# A nanobody against a clostridial ribonuclease P protein

The target was the protein component of ribonuclease P from Clostridia, an enzyme that trims precursor tRNAs. The binding site spanned a helix, the neighbouring strands and nearby loops.

Target sequence: MSESKHPLALGRKYSLGSNRQHQYVYRKGKSFPGRHLVLIYLKGRDLRLGVSASSKVGNAVVRNRIRRYMREDFRHVKNQLKCGRYILLARTSAPEAGHQALTRDLRAVLERAKLFRDS

Starting nanobody: QVQLQESGGGSVQAGGSLTLSCAASGYTGEVLASGWFRQAPGKENEGVAAIYEYSGMITYADSVKGRFTISRDNAKDTVYLRMNSLKPEDTAIYYCASLYILGVGSGSKEYWGQGTQVTVSS

In silico complex, binder last:
């Protein structure tokens, strides 16, 4: 993996690794829609993240940017979260809304889902 | 409520083609995924193909790869299965299913059609 060296970088152990893992979370998880993203959460022993942005969000450059924003925002809070499998799905409004709005939206859906630990 | 209705089933000779359609009605929410499943007599339900809205991912059962193509027209809320080079072992009742977001904190809801028969003669 050729990702940049960053103190908050998500490594392979925090990523959902396969299409089968994504499919399972889609089917069994609980959804928490926000304005610009949707959170799907499935309780579990580990902490895993998947991010998705379809062609309806934009071209490859836009999709990569939006996925990067969502991964970065998650990375900043991951140590405060309950374990489980998280999928963040970008809505078509995400590119226009910008990173700050996505950051607020992620925190709001996580709070609404009660996924921050009580410590 | 979402209602799913399959069409396009029927009988064909081995080597033939059919295209199945599955139209959704009654719901205006967001689809997460759609897929096709089949059940041959005396066998368990088998996943055939799936398409995932947010990732664009498409999956196929090994037994149908290269012969079947799934696609979705979101404007018509319709998912398709184009089946080429059909074999007698493809004979089954084919079901469509779609997974929808219902609301905040709710699980996704899986809706199923009633099925359409595909029969392939040798």
């Amino acid at each position: 993996m050729s990702e940049s060296k960053h103190p908050l970088a998500l490594g392979r152990k925090y990523s959902l690794g396969s299409n089968r893992q994504h499919q399972y979370v889609y089917r069994k998880g609980k959804s928490f829609p926000g304005r610009h993203l949707v959170l799907i959460y499935l309780k579990g022993r580990d902490l895993r993240l998947g991010v998705s942005a379809s062609s309806k969000v934009g071209n490859a450059v836009v999709r990569n940017r939006i996925r990067r924003y969502m991964r970065e925002d998650f990375r900043h809070v991951k140590n405060q979260l309950k374990c489980g499998r998280y999928i963040l799905l970008a809505r078509t409004s995400a590119p226009e809304a910008g990173h700050q709005a996505l950051t607020r939206d992620l925190r709001a859906v996580l709070e609404r889902a009660k996924l921050f630990r009580d410590s | 409520q979402v209602q799913l209705q399959e069409s396009g089933g029927g009988s064909v000779q081995a080597g033939g083609s059919l295209t199945l359609s599955c139209a959704a009605s009654g719901y205006t929410g967001e689809v997460l995924a759609s897929g096709w499943f089949r059940q041959a007599p005396g066998k368990e339900n088998e996943g055939v193909a799936a398409i995932y809205e947010y990732s664009g991912m498409i999956t196929y059962a090994d037994s149908v790869k290269g012969r079947f193509t799934i696609s979705r027209d979101n404007a018509k809320d319709t998912v398709y299965l184009r089946m080429n080079s059909l074999k007698p072992e493809d004979t089954a009742i084919y079901y469509c299913a779609s997974l929808y977001i219902l609301g905040v904190g709710s699980g996704s809801k899986e809706y199923w059609g009633q099925g359409t028969q595909v029969t392939v003669s040798s």

Residues were numbered sequentially along each chain, without an antibody numbering scheme. All structures and binding effects were computed rather than measured. Each mutant carried one binder substitution and was compared with the parent, the best design up to that point.

## CDR3 and CDR2 along the target's strands

V104I enlarged a CDR3 valine that lay against the target's P33 and R112. The mutant was predicted to perform on par with the parent, which was retained. Isoleucine kept R112 but lost P33, while binder I101 reached target S31, apparently an even trade.

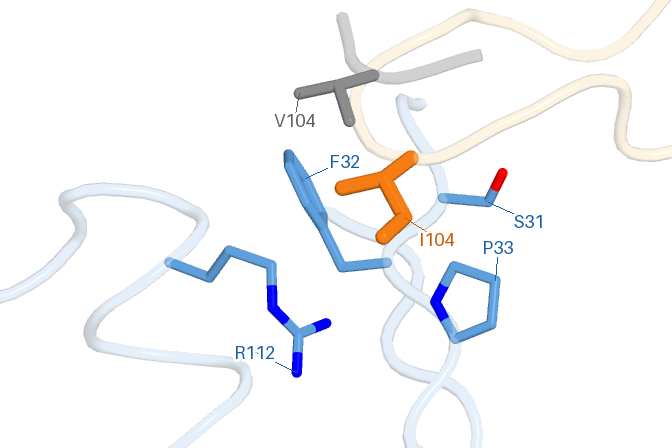
V104I near target P33 and R112, with the old binder overlaid on the new pose (old side chain gray, new orange, target residues blue). Throughout, dashed lines are the polar contacts of just the one model drawn; the description keeps to bonds found in a majority of the models.

Y54M replaced a CDR2 tyrosine that touched target L89 and made a backbone hydrogen bond with target S54. According to the model, it likely enhanced binding, and this mutant became the parent. In a shifted pose, methionine nestled against the target's V38, L89 and R91, and binder M57, T59 and I101 gained contacts while L32 and L99 lost some. A flexible hydrophobic chain probably fitted this patch better than a rigid ring.

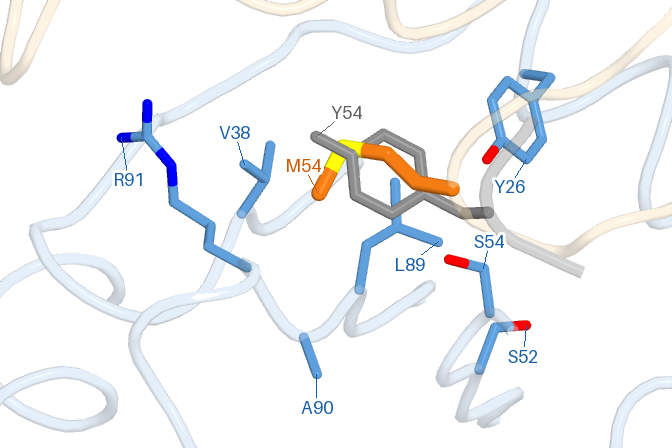
Y54M among target V38, L89 and R91.

G107F put a ring on a CDR3 glycine that only grazed target S31 and P33. The mutant came out as a likely looser binder and was dropped. Phenylalanine reached target K30, but the pose moved and binder S108 lost its hydrogen bond to S31, suggesting that the loop needed glycine's compactness or flexibility.

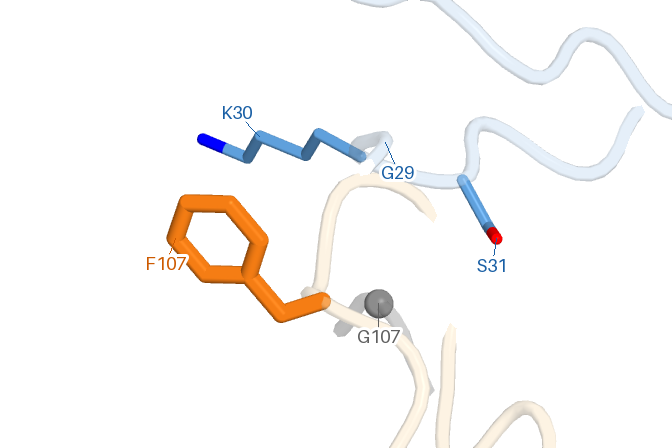
G107F beside target K30 and S31, with the old binder overlaid on the new pose.

## Around the target's R91 and Y26

E30Q neutralized the CDR1 glutamate that formed a salt bridge with target R91. With this substitution, the binder was expected to bind far less tightly, and no reliable pose emerged. Glutamine is nearly the same size, so the negative charge was probably what mattered.

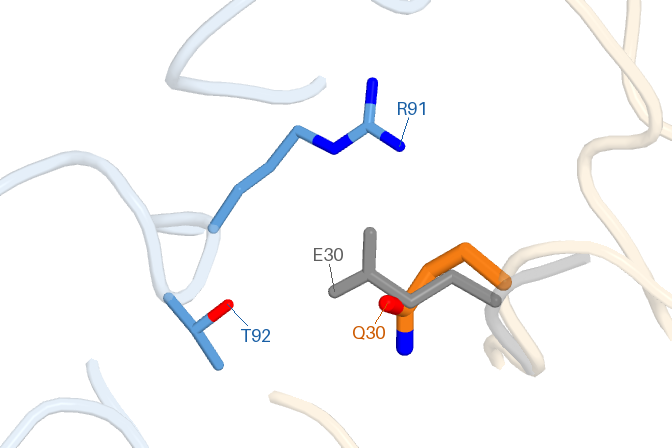
E30Q near target R91 and T92, laid onto the parent's pose.

L99R replaced a CDR3 leucine that by then only brushed target Y26. The mutant was expected to surpass the parent by a wide margin and was carried forward. Arginine hydrogen-bonded to the backbone of Y26, and the pose shifted so that binder L32 and M54 also engaged that tyrosine. A long hydrogen-bond donor could evidently reach a backbone group that leucine could not use.

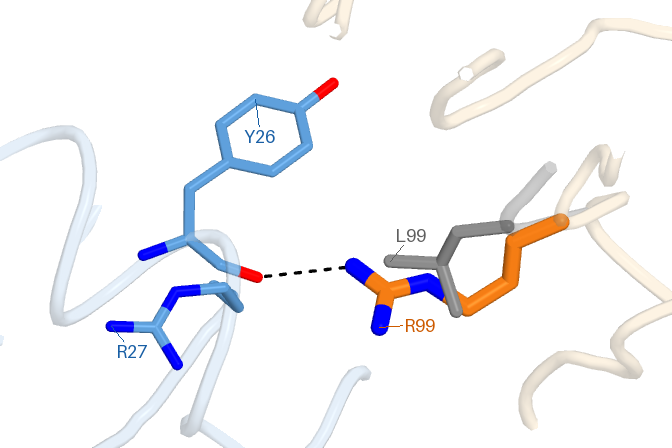
L99R beside target Y26 and R27.

L32I altered a CDR1 leucine that rested on target Y26 and hydrogen-bonded to it through the backbone. Predicted affinity fell sharply, so leucine stayed. Isoleucine still touched Y26, as binder S55 and M57 now did, but the backbone bonds to it from positions 32 and 54 vanished, along with binder E30's bonds to target T92. Branching next to the backbone may have disturbed this network.

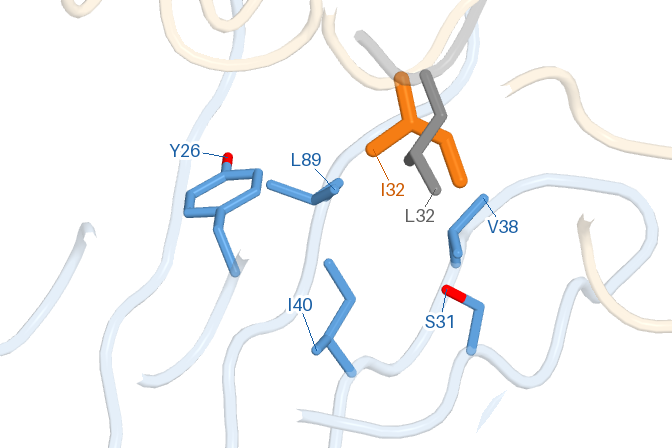
L32I among target Y26, V38, I40 and L89.

Y52T shortened a CDR2 tyrosine lying across target Q23 and Y26. Against the target, this mutant was predicted to perform far worse than the parent. Threonine reached only Q23, the pose moved, and binder M54 lost target V38. The broad ring probably held the binder in register against the helix.

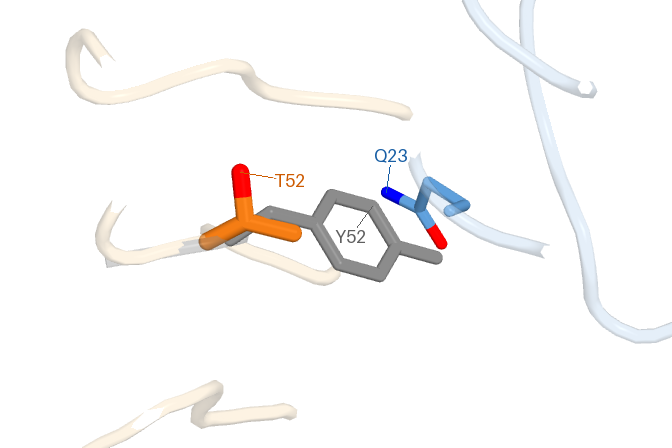
Y52T beside target Q23, with the old binder overlaid on the new pose.

## The hydrophobic patch at the target's V38 and L89

M54L exchanged the methionine that contacted target V38, L89 and R91 and bonded to Y26 through its backbone. The model indicated little or no effect on binding, and methionine was kept. Leucine preserved all of these contacts except R91, though binder I101 lost V38. A similarly sized hydrophobic chain seemed sufficient.

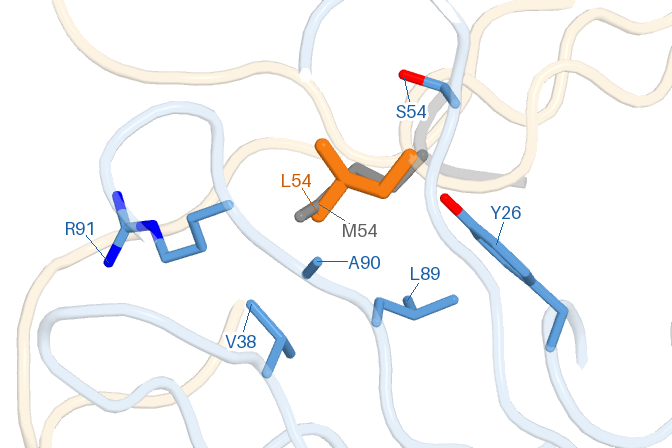
M54L among target Y26, V38, L89 and R91.

L32W placed tryptophan at the CDR1 leucine that leaned on target Y26. The mutant was judged likely to bind much more loosely, and the model could not place it with confidence. The large ring was probably too bulky, and together with L32I this suggested a space closely fitted to leucine.

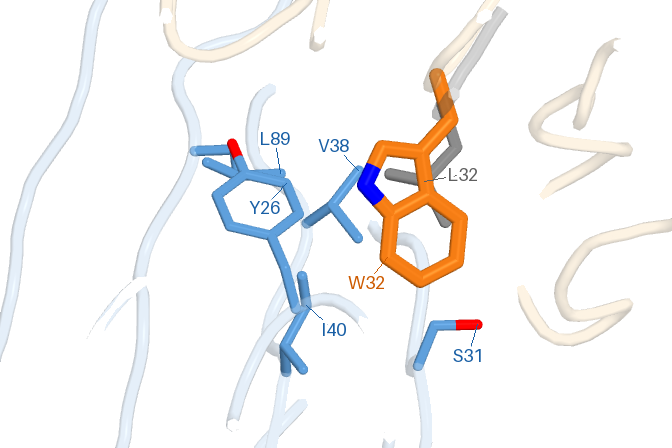
L32W with target Y26, S31, V38, I40 and L89.

M54I returned to the methionine on target V38, L89 and R91. This binder was expected to bind far less tightly and had no dependable pose. Isoleucine is an isomer of the tolerated leucine, so shape was the likely problem: its branch sits beside the backbone, where the bond to target Y26 formed.

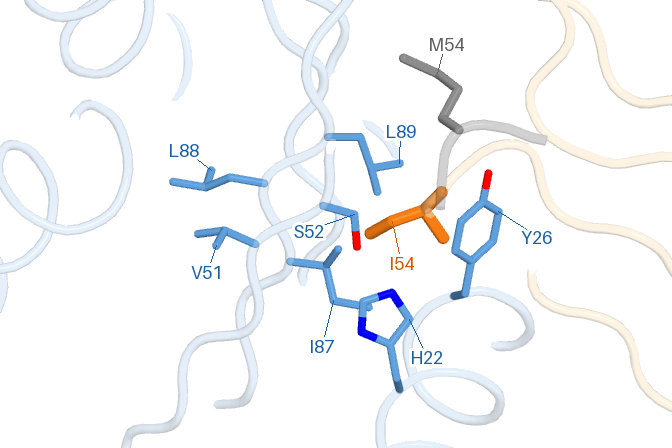
M54I near target H22, Y26 and L89, laid onto the parent's pose.

## CDR3 and CDR2 on either side of the target's Y26

G107S added a small polar side chain to the glycine skimming target S31 and P33. The mutant was expected to fall short of the parent. Serine made no consistent target contact. Since small and large replacements both fared worse, glycine's backbone freedom was a likelier requirement than size alone.

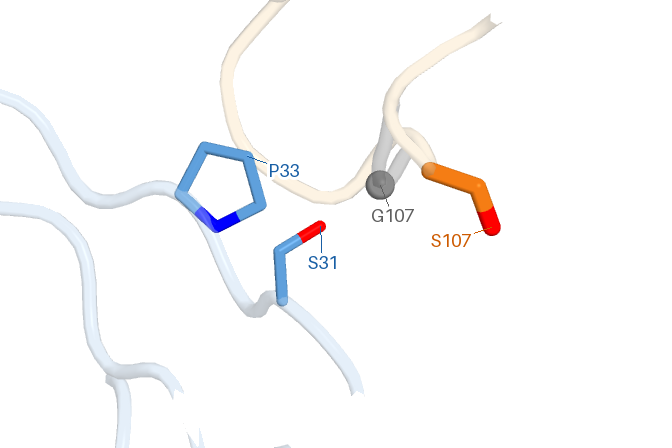
G107S near target S31 and P33.

S55Q lengthened a CDR2 serine tucked against target H22 and Y26. Affinity was predicted to decrease. Glutamine hydrogen-bonded to those residues and reached target S52 and L89, but the pose shifted and binder L32 and M54 lost their backbone bonds to Y26. Its new contacts apparently cost more than they contributed.

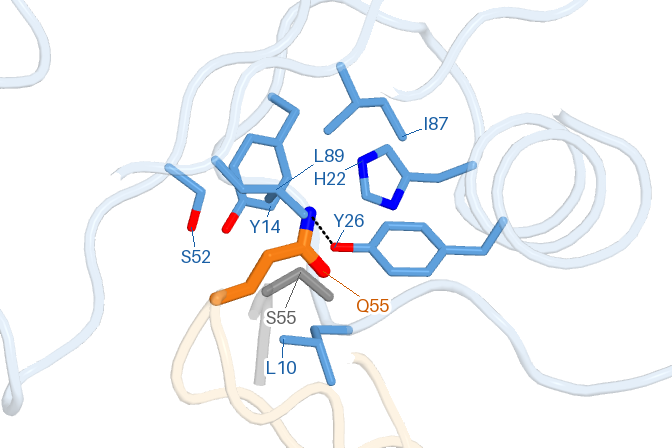
S55Q among target H22, Y26, S52 and L89.

S108T added a methyl group to the CDR3 serine that hydrogen-bonded to target S31. The mutant performed worse than the parent in the prediction. Threonine hardly reached S31, and binder E30 and M54 lost hydrogen bonds to target T92 and Y26, respectively. The methyl may have turned the hydroxyl away from its partner.

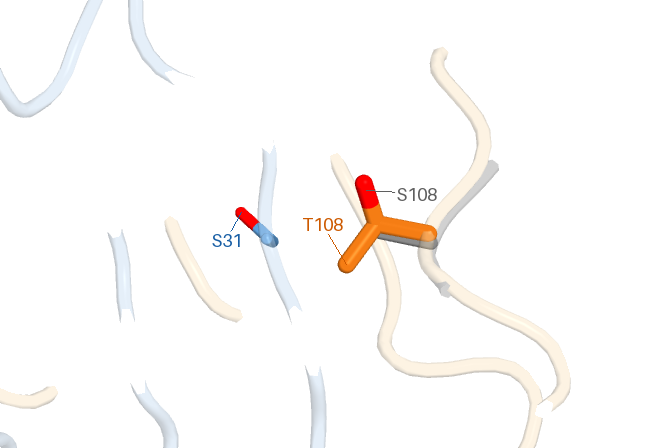
S108T beside target S31.

M54S cut back the methionine covering target V38, L89 and R91. By the model's account, it likely diminished binding greatly, and no trustworthy pose was found. Serine was presumably too short and polar to cover the patch that methionine and leucine had filled.

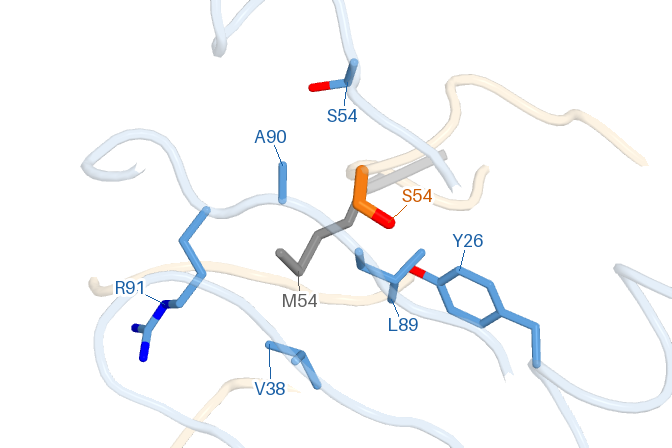
M54S near target V38, L89 and R91, laid onto the parent's pose.

V104P changed the CDR3 valine, which in this parent sat against target G34 and R35. The result was a binder likely looser than the parent. Proline made only glancing contact with target P33 and R112. Its ring restricts the backbone and may have drawn the loop from its seat, whereas isoleucine had been tolerated in the starting design.

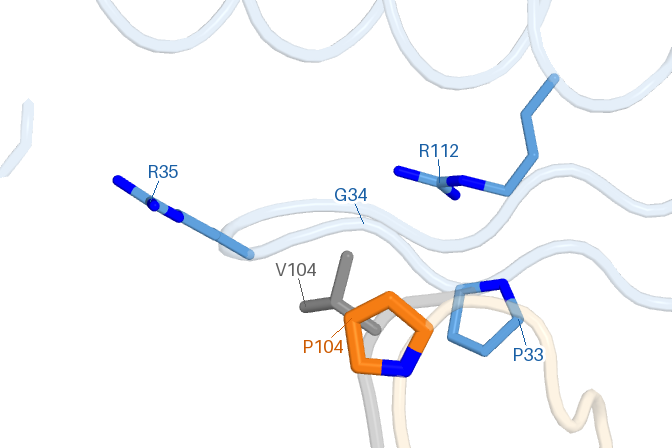
V104P near target P33, G34, R35 and R112.

## The face of the target's helix

S55R introduced a long, positive side chain at the serine beside target H22 and Y26. The binder was expected to bind much less tightly. Arginine found no stable partner, the pose shifted, and binder M54 lost its hold on target Y26, V38 and R91. Bulk probably hurt, as with glutamine, and positive charge near this basic surface may have added to the penalty.

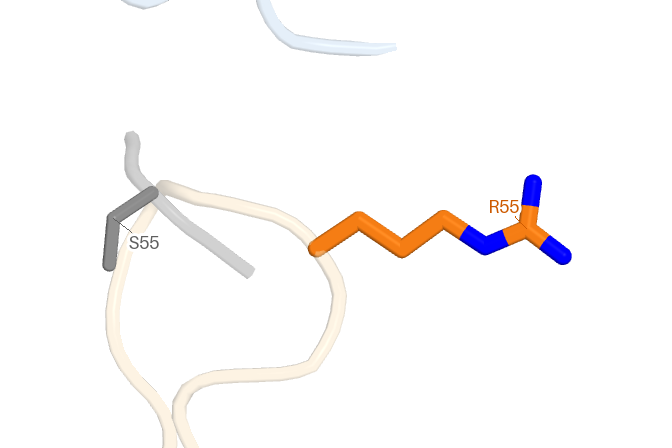
S55R, with the old binder overlaid on the new pose and no target residue close enough to draw.

A33F enlarged a CDR1 alanine that scarcely met target Y26. The mutant was expected to surpass the parent and took its place. Phenylalanine lay against target R27, as did binder Y52, and binder E53 gained a backbone bond to Y26. Aromatic rings pair well with arginine, which probably outweighed the costs: binder R99 lost its bond to Y26 and sat near the like-charged R27, and binder E30 lost a bond to target T92.

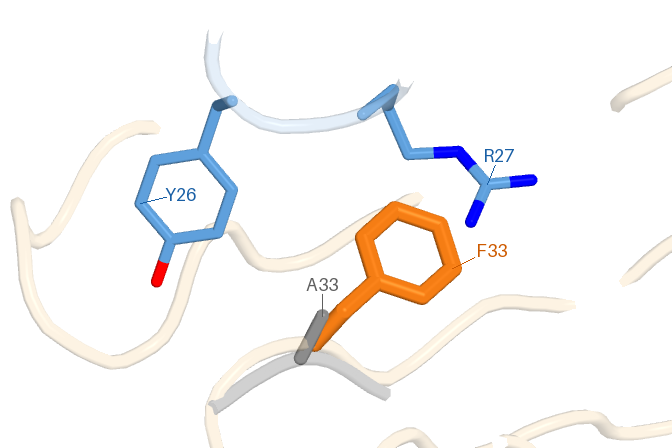
A33F beside target Y26 and R27.

S55Y replaced the serine, which now touched and hydrogen-bonded to target H22. Predicted affinity decreased, so serine remained. Tyrosine bonded to target N19 and contacted H22, Y26 and S52, but binder E53 lost its backbone bond to Y26 and M57 lost H22. Like the other large replacements here, it seemed to crowd its neighbours.

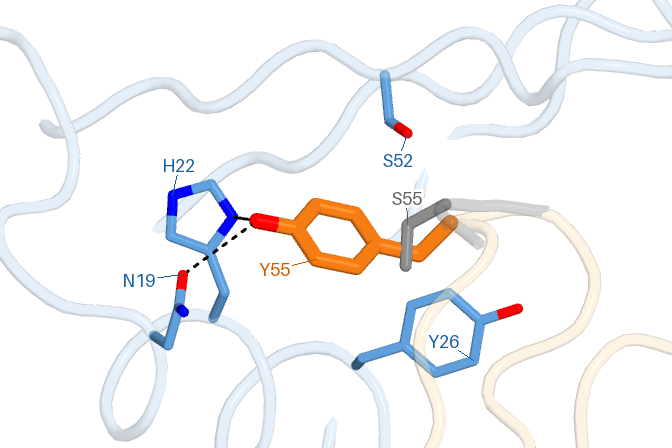
S55Y among target N19, H22, Y26 and S52.

## What the target wants from a binder

The best design combined Y54M, L99R and A33F. It had a confidently modelled interface and was predicted to bind far better than the starting nanobody.

Final nanobody: QVQLQESGGGSVQAGGSLTLSCAASGYTGEVLFSGWFRQAPGKENEGVAAIYEMSGMITYADSVKGRFTISRDNAKDTVYLRMNSLKPEDTAIYYCASRYILGVGSGSKEYWGQGTQVTVSS

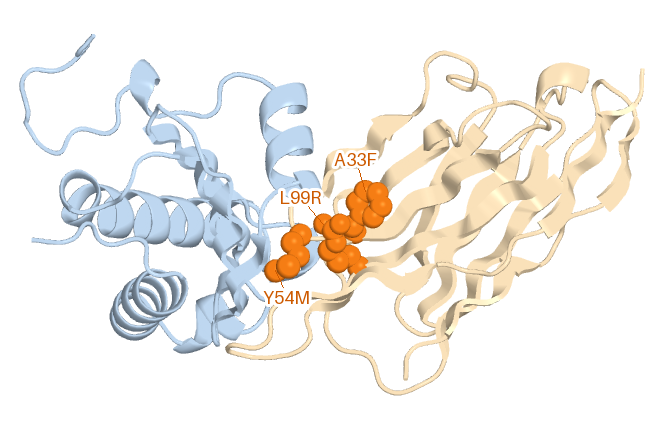
The final complex, with the target pale blue, the binder pale orange and the side chains that differ from the start shown as orange spheres.

The predictions favored an interface centred on the target's Y26 and R27. Binder L32, E53 and M54 bonded to Y26 through their backbones, aromatic residues at binder positions 33 and 52 covered this end of the helix, and binder R99 supplied a long donor that finally reached the backbone of R27. Binder position 30 needed a negative charge opposite target R91. Position 54 suited methionine or leucine, hydrophobic chains without a branch beside the backbone, against target V38 and L89.

Elsewhere on the binder, the predictions favored leucine at 32, serine at 55 and 108, glycine at 107, and valine or perhaps isoleucine at 104. They argued against bulk at 55, isoleucine at 32 or 54, tryptophan at 32, proline at 104, and shrinking 52 or 54 to a small polar residue. Extra contacts were a poor bargain when they displaced the backbone hydrogen bonds to the target's Y26.